The binder covered a patch of helices, strands and loops on a bacterial AraC effector-binding domain-containing protein. This surface mixed aromatic and aliphatic side chains with polar and charged ones. The binder, a 66-residue miniprotein, lay against it mainly through its first helix.

Target sequence: MQAMHIVHQDQAIHVFGIELRTSNDEAMQTIPPHWQRFSQEAVPANIPGKISDDVYAVYTHFDHAGSNNQGVYSLILGAQVHPHTPLPGGLARAVIPASRRAVFPVEKGRFDLVGEKWQEIWRRNELPKTFIVEYERYTAQGDIDIFIGLDKEAARA

Starting binder: MSKEDAEQLLAMSALLGSMIQADRWYKELERKGKLTPKLRKKYKAFLKEFEKFLKEFDKFKKRISQ

Structure prediction before any mutation:
Amino acid sequence: MQAMHIVHQDQAIHVFGIELRTSNDEAMQTIPPHWQRFSQEAVPANIPGKISDDVYAVYTHFDHAGSNNQGVYSLILGAQVHPHTPLPGGLARAVIPASRRAVFPVEKGRFDLVGEKWQEIWRRNELPKTFIVEYERYTAQGDIDIFIGLDKEAARA
Amino acid sequence: MSKEDAEQLLAMSALLGSMIQADRWYKELERKGKLTPKLRKKYKAFLKEFEKFLKEFDKFKKRISQ
């Protein structure tokens, strides 16, 4: 099993998808129905300009962006698109900026363990998390990774 | 398996993960004595949807394996 590691994302990642506004207090009641909508509406089939068939779950637009994950935020479920693709009506855009990120792998195919990985991430208070954009990436091969934005100077030691 | 089936499998698998996380959260609240009557009603409704989804997902997986 792979351990947490640091990557340097050199370019912004653009995601189109369906948006949910929610909070941690309501996430367990609101996020599963959002995934259900994602599945039932076949959202990936309707996204123009896709770069891959990977599924992205992007947590962004935090009320306390830059500080913490309290309050309201967006969850955008979708796919990565070419940066200049026009945004169609009915979809939202998330931008994952170029950044340093902590990557938390989940054992391949173990979708049932994603929640436990988030619990591990929340216990890592020593990481200088930016709380600008956090995301999950799911590949057709069953790879699952969670990406946490870090302050660009955090890992110099 | 078709491209559409692969996309649907991925979406349903991610949904499964989300539902498992919610179920664990409700169970933890219950263990701590923090499952209010309002939340208990929501949990019962959630469990009905979860059971329905599991049956749906099982049927889907069987269909695409042949």

All structures and effects on binding described here were predicted by computation, not measured in a laboratory. Each round made one swap in the current lead, which at first was the starting binder.

## Round 1: Ser18 to Trp

Ser18, in the binder's first helix, rested against the target's Pro32 and Trp35. With tryptophan there, predicted binding was about the same, and the swap was not kept. The indole reached target Met28, Ile31 and Trp35 but left Pro32, while binder Tyr26 lost its hydrogen bond to target Gln29. Gains and losses may have cancelled.

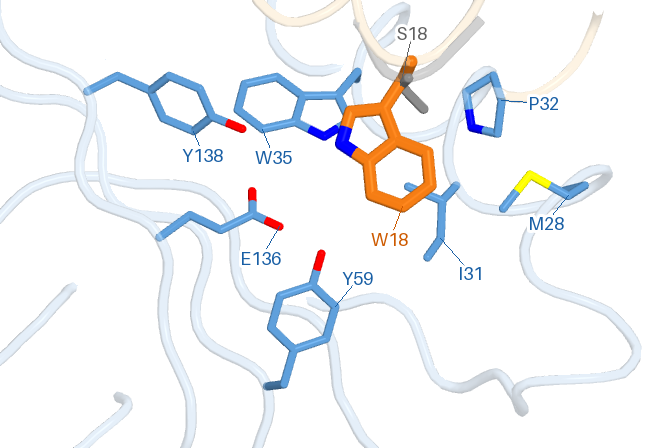
Ser18 to Trp near target Met28, Ile31, Pro32 and Trp35, with the old side chain gray, the new one orange and target residues blue. Each close-up shows one of several predicted models, with close polar atoms joined by dashes; the discussion ignores those that don't recur across predictions.

## Round 2: Gly17 to Trp

Gly17, in the same helix, only grazed the target's Phe111 and Asp112. Tryptophan was expected to reduce affinity and was dropped. It packed against both residues, but binder Ala14, Ser18 and Ile20 lost contact with target Tyr138, Trp35 and Asp112, respectively. The large ring probably gained its place at its neighbors' expense.

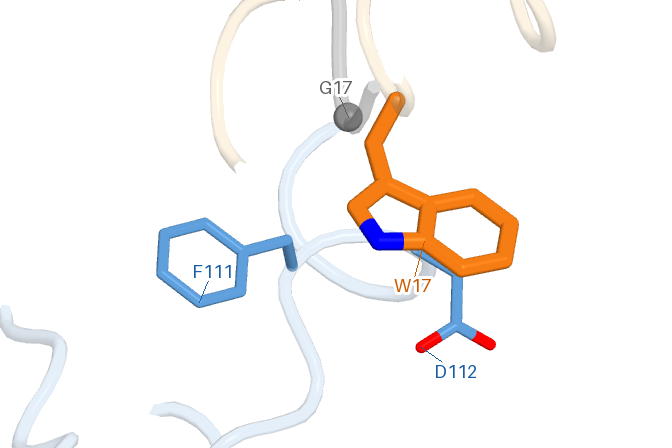
Gly17 to Trp beside target Phe111 and Asp112.

## Round 3: Leu15 to Ile

Binder Leu15 lay against Pro32, Trp35 and Gln36 on a target helix. Its isomer isoleucine brought a large predicted loss, so the starting binder remained the current lead. The variant could not be placed reliably on the target. Isoleucine branches right beside the backbone, a shape that may have fitted this spot poorly.

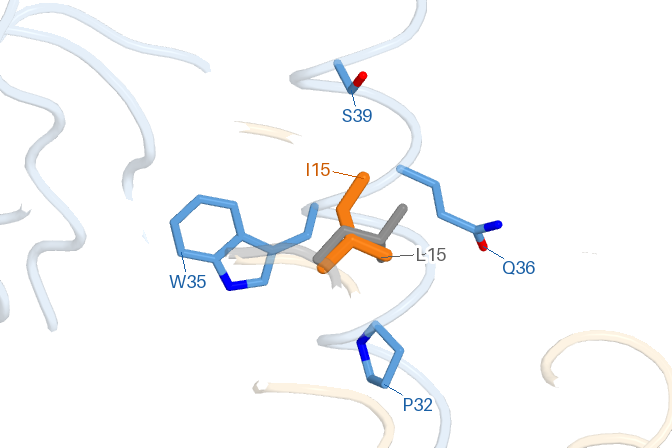
Leu15 to Ile with target Pro32, Trp35, Gln36 and Ser39.

## Round 4: Ala14 to Ser

The methyl group of binder Ala14 touched the target's Trp35 and Tyr138. The serine variant was predicted to bind far more weakly and was discarded. The binder shifted, Ser14 formed a hydrogen bond to target Tyr59, and binder Leu15 and Ser18 came away from target Pro32. A hydroxyl was probably a poor match for the aromatic surface that alanine had covered.

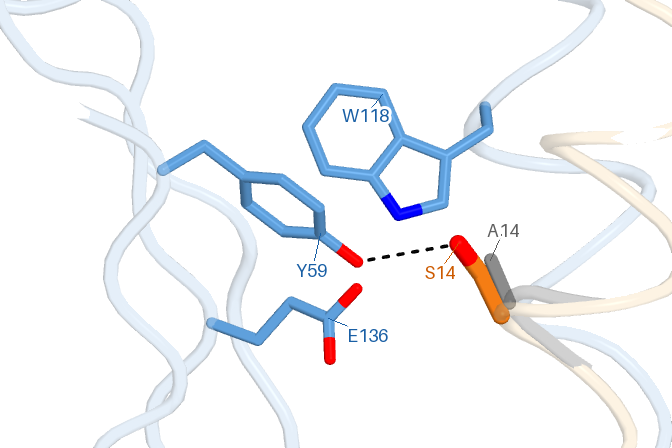
Ala14 to Ser with target Tyr59, Trp118 and Glu136.

## Round 5: Glu7 to Gln

Glu7, early in the first helix, formed a salt bridge with the target's Lys50 while sitting near the like charge of target Asp53. Glutamine was inferior by the score and was not adopted. In a shifted pose it merely brushed target Trp122, and binder Arg24 lost its salt bridge to target Glu116. The displacement may have mattered more than the missing charge itself.

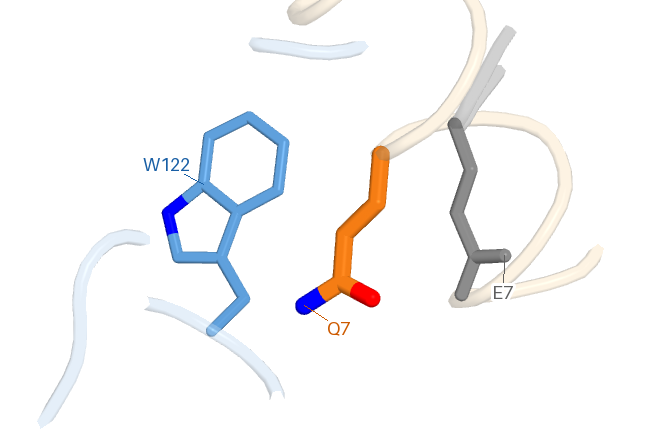
Glu7 to Gln with target Trp122.

## Round 6: Lys42 to Asn

Lys42, in the binder's second helix, made only glancing contact with target Gln29. Asparagine was expected to hurt greatly, and lysine stayed. The binder took a different pose, in which Asn42 had no consistent partner on the target. So faint an original contact did not explain the loss.

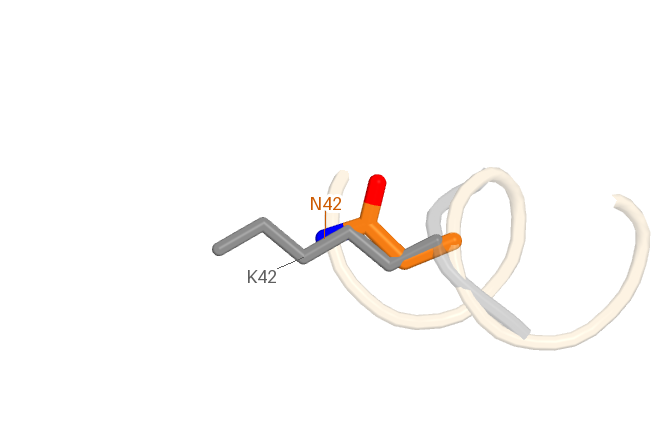
Lys42 to Asn, with no target residue near enough to be drawn.

## Round 7: Leu10 to Gln

Binder Leu10 nestled against the target's Val55, Phe111, Tyr138 and Thr139. The swap produced a predicted loss and was set aside. Glutamine made hydrogen bonds to the backbone of target Asp53 and Ala140 and still touched Val55 and Thr139, but it left both aromatic rings. The polar bonds apparently did not repay the lost hydrophobic packing.

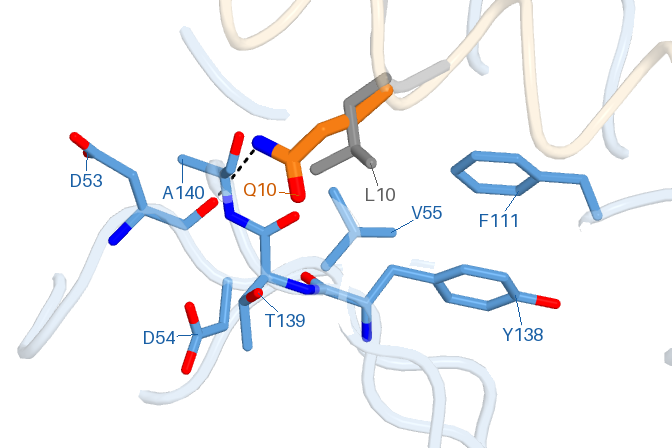
Leu10 to Gln among target Asp53, Val55, Phe111, Tyr138, Thr139 and Ala140.

## Round 8: Arg24 to Tyr

Arg24, later in the first helix, formed a salt bridge with target Glu116 and a hydrogen bond to the backbone of target Asp112. The tyrosine variant was far inferior by the score, and arginine was retained. No dependable pose emerged. A neutral, rigid ring probably could not replace a flexible positive side chain at this acidic patch.

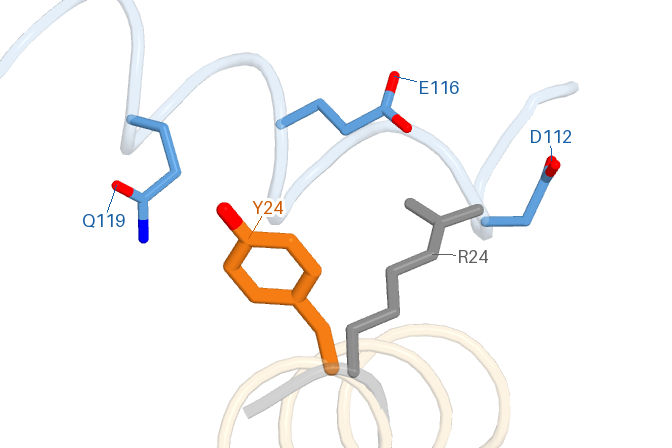
Arg24 to Tyr with target Asp112, Glu116 and Gln119.

## Round 9: Met19 to Arg

Binder Met19 just skimmed the target's Pro32. Arginine was expected to reduce affinity sharply and was rejected. The binder's placement became uncertain, which that light contact could not account for. One possibility was that the charge disturbed the packing of the binder itself.

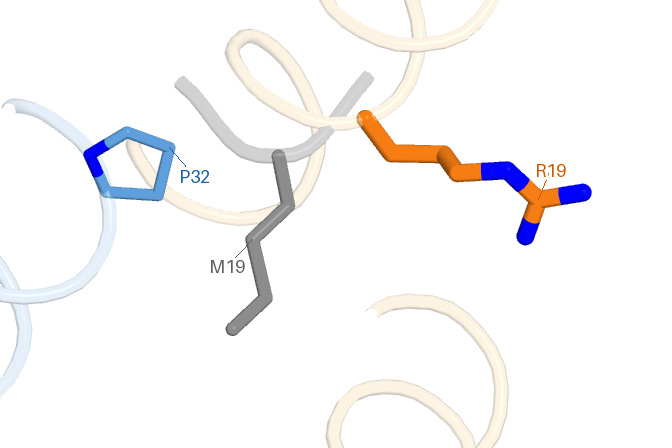
Met19 to Arg near target Pro32.

## Round 10: Trp25 to Phe

Binder Trp25 leaned on the target's Met28 and Gln29. With phenylalanine, the design was predicted to bind much more weakly, leaving the current lead unchanged. The model found no convincing arrangement for the pair. Aromatic character alone seemed insufficient, and the indole's size or shape may have been needed.

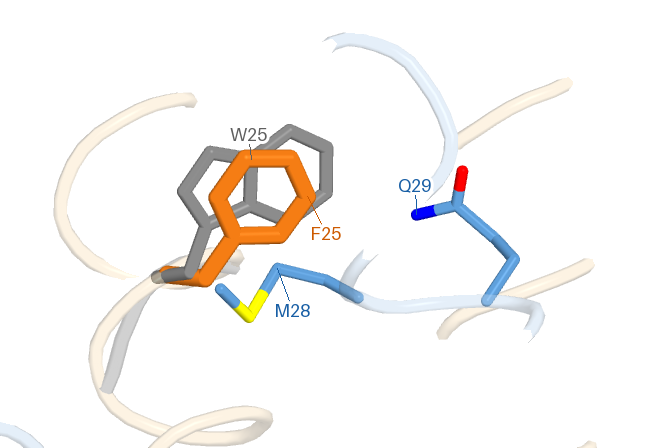
Trp25 to Phe beside target Met28 and Gln29.

## Round 11: Lys42 to Gln

This swap returned to the second helix, where Lys42 brushed target Gln29. Glutamine gave a large predicted loss and was not kept. As with asparagine, the binder sat differently and the new residue found no lasting target contact. A longer amide evidently did not replace whatever lysine supplied.

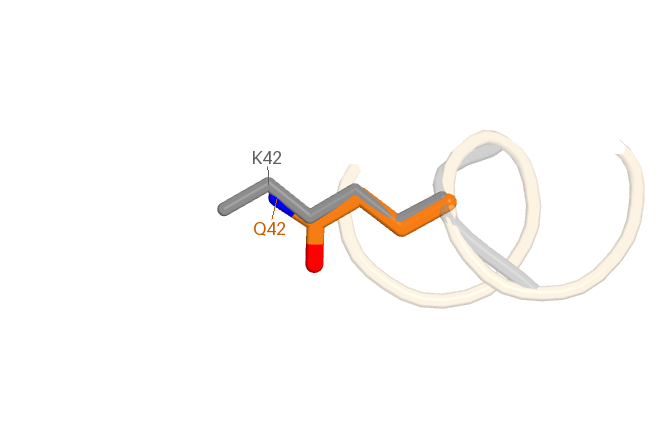
Lys42 to Gln, with no target residue within drawing range.

## Round 12: Leu15 to Asn

Leu15 still touched target Pro32, Trp35 and Gln36 when it was exchanged for a small amide. Asparagine was expected to enhance affinity greatly, and this variant became the current lead. Asn15 gave up Pro32, stayed against Trp35 and Gln36, and added a hydrogen bond to the Gln36 backbone. Binder Arg24 also gained a salt bridge with target Asp112. Like leucine and unlike isoleucine, asparagine branches one carbon away from the beta position, so it plausibly kept a suitable shape while adding a polar anchor.

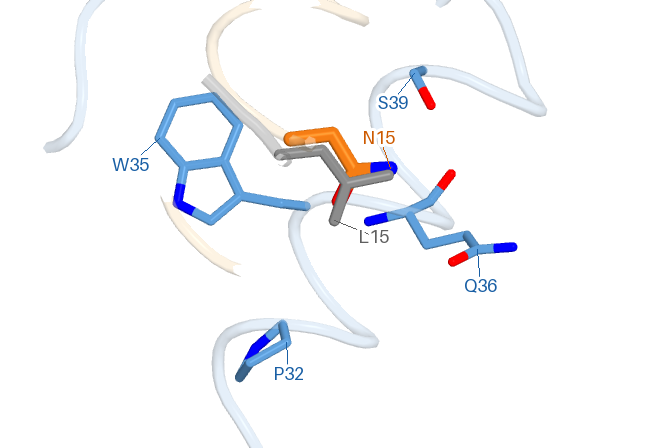
Leu15 to Asn with target Pro32, Trp35, Gln36 and Ser39.

## Round 13: Lys42 to Tyr

In the Asn15 design, Lys42 remained at the fringe of target Gln29. Tyrosine was expected to hurt badly, and the current lead stood. Again the pose changed and position 42 had no stable target contact. All three replacements removed a positive charge, which suggested an electrostatic or structural role that the contacts did not reveal.

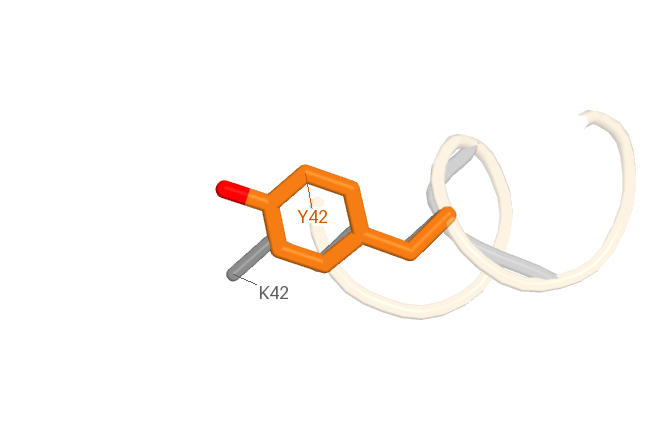
Lys42 to Tyr, with no target residue close enough to appear.

## Round 14: Glu7 to Thr

Binder Glu7 still paired with target Lys50, close to target Asp53. Threonine left predicted affinity essentially unchanged and was not carried forward. It traded the salt bridge for packing against target Pro44, and it removed the likely repulsion from Asp53. The charge thus seemed dispensable in this design, although glutamine had fared worse in the starting one.

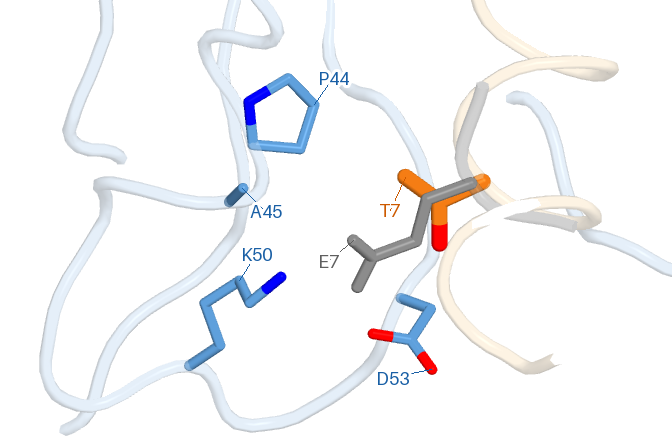
Glu7 to Thr among target Pro44, Ala45, Lys50 and Asp53.

## Round 15: Leu39 to Arg

Leu39, in the binder's second helix, lay at the very edge of target Gln29. The arginine variant was about level by the score, so leucine stayed. Arg39 had no persistent target contact, and the binder adopted a different pose. The tie therefore said little about whether the earlier arrangement could accommodate arginine.

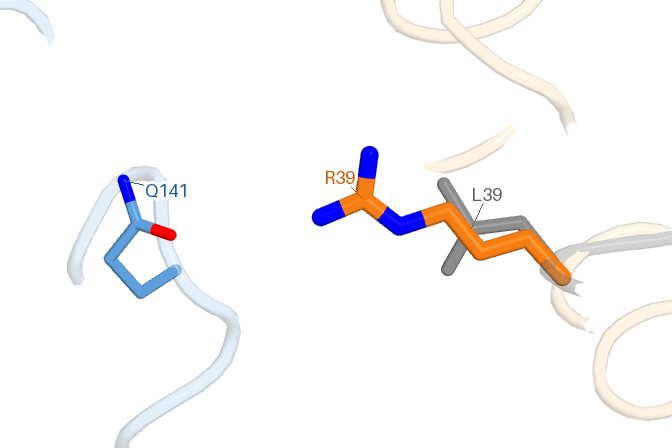
Leu39 to Arg with target Gln141.

## Round 16: Trp25 to Val

In the current lead, Trp25 rested on target Met28. The valine variant was predicted to bind more weakly and was passed over. Val25 still reached Met28, but binder Asn15 lost its hydrogen bond to target Gln36, and binder Arg24 its salt bridge to target Asp112. Together with the phenylalanine result, this suggested that tryptophan's bulk helped seat the whole helix.

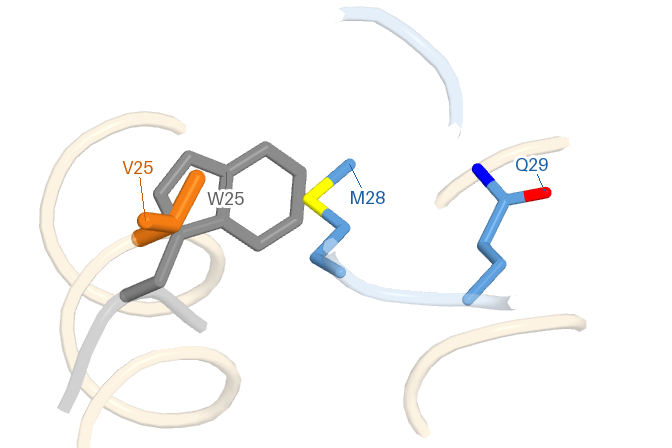
Trp25 to Val beside target Met28 and Gln29.

## Round 17: Ala14 to Ile

Binder Ala14 still sat against target Trp35 and Tyr138. Isoleucine brought a predicted gain, and the variant became the current lead. Ile14 kept both partners and extended to target Val55 and Phe111. The pose shifted, costing binder Gln21 its packing on target Met28 and Gly115, and binder Tyr26 its hydrogen bond to target Gln29. The larger nonpolar side chain probably filled a hydrophobic hollow that alanine had only partly occupied and serine had not suited.

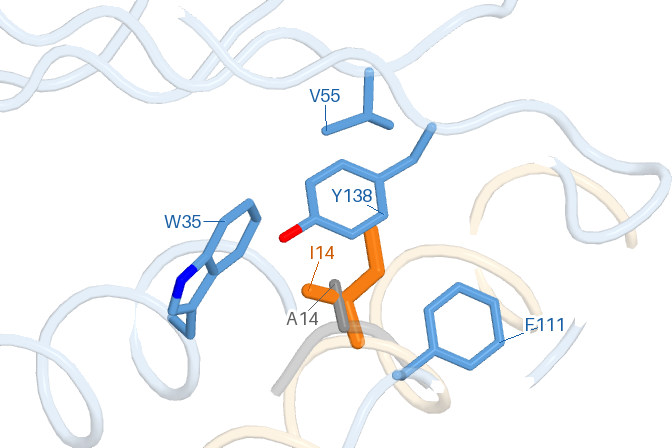
Ala14 to Ile among target Trp35, Val55, Phe111 and Tyr138.

## What the target favored

The best design overall carried two swaps, Leu15 to Asn and Ala14 to Ile. It was predicted to bind far more tightly than the starting binder, with a confidently modelled interface.

Final binder: MSKEDAEQLLAMSINLGSMIQADRWYKELERKGKLTPKLRKKYKAFLKEFEKFLKEFDKFKKRISQ

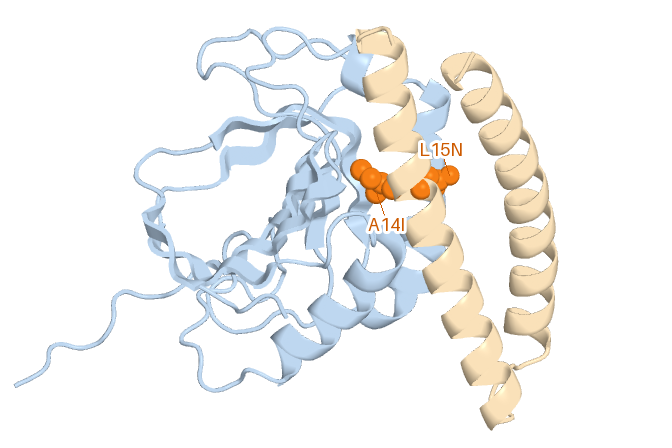
The final complex, with the target pale blue, the binder pale orange and the changed side chains, Ile14 and Asn15, as orange spheres.

The predictions favored a helix with nonpolar side chains at binder positions 10 and 14, where leucine and isoleucine together covered the target's Val55, Phe111, Tyr138 and Trp35. Beside them, position 15 did best with a small amide able to reach the backbone of target Gln36. Farther along, the models preferred arginine at binder position 24, paired in the final design with target Asp112, and tryptophan at position 25 against target Met28. Binder positions 7 and 18 tolerated threonine and tryptophan, respectively, without predicted benefit.

The predictions argued against polar residues at binder positions 10 and 14, glutamine at 7, isoleucine at 15, a bulky ring at 17, tyrosine at 24 and smaller side chains at 25. They also favored leaving the binder's Met19 and Lys42 alone, since the replacements tried there brought large predicted losses even though both residues scarcely met the target.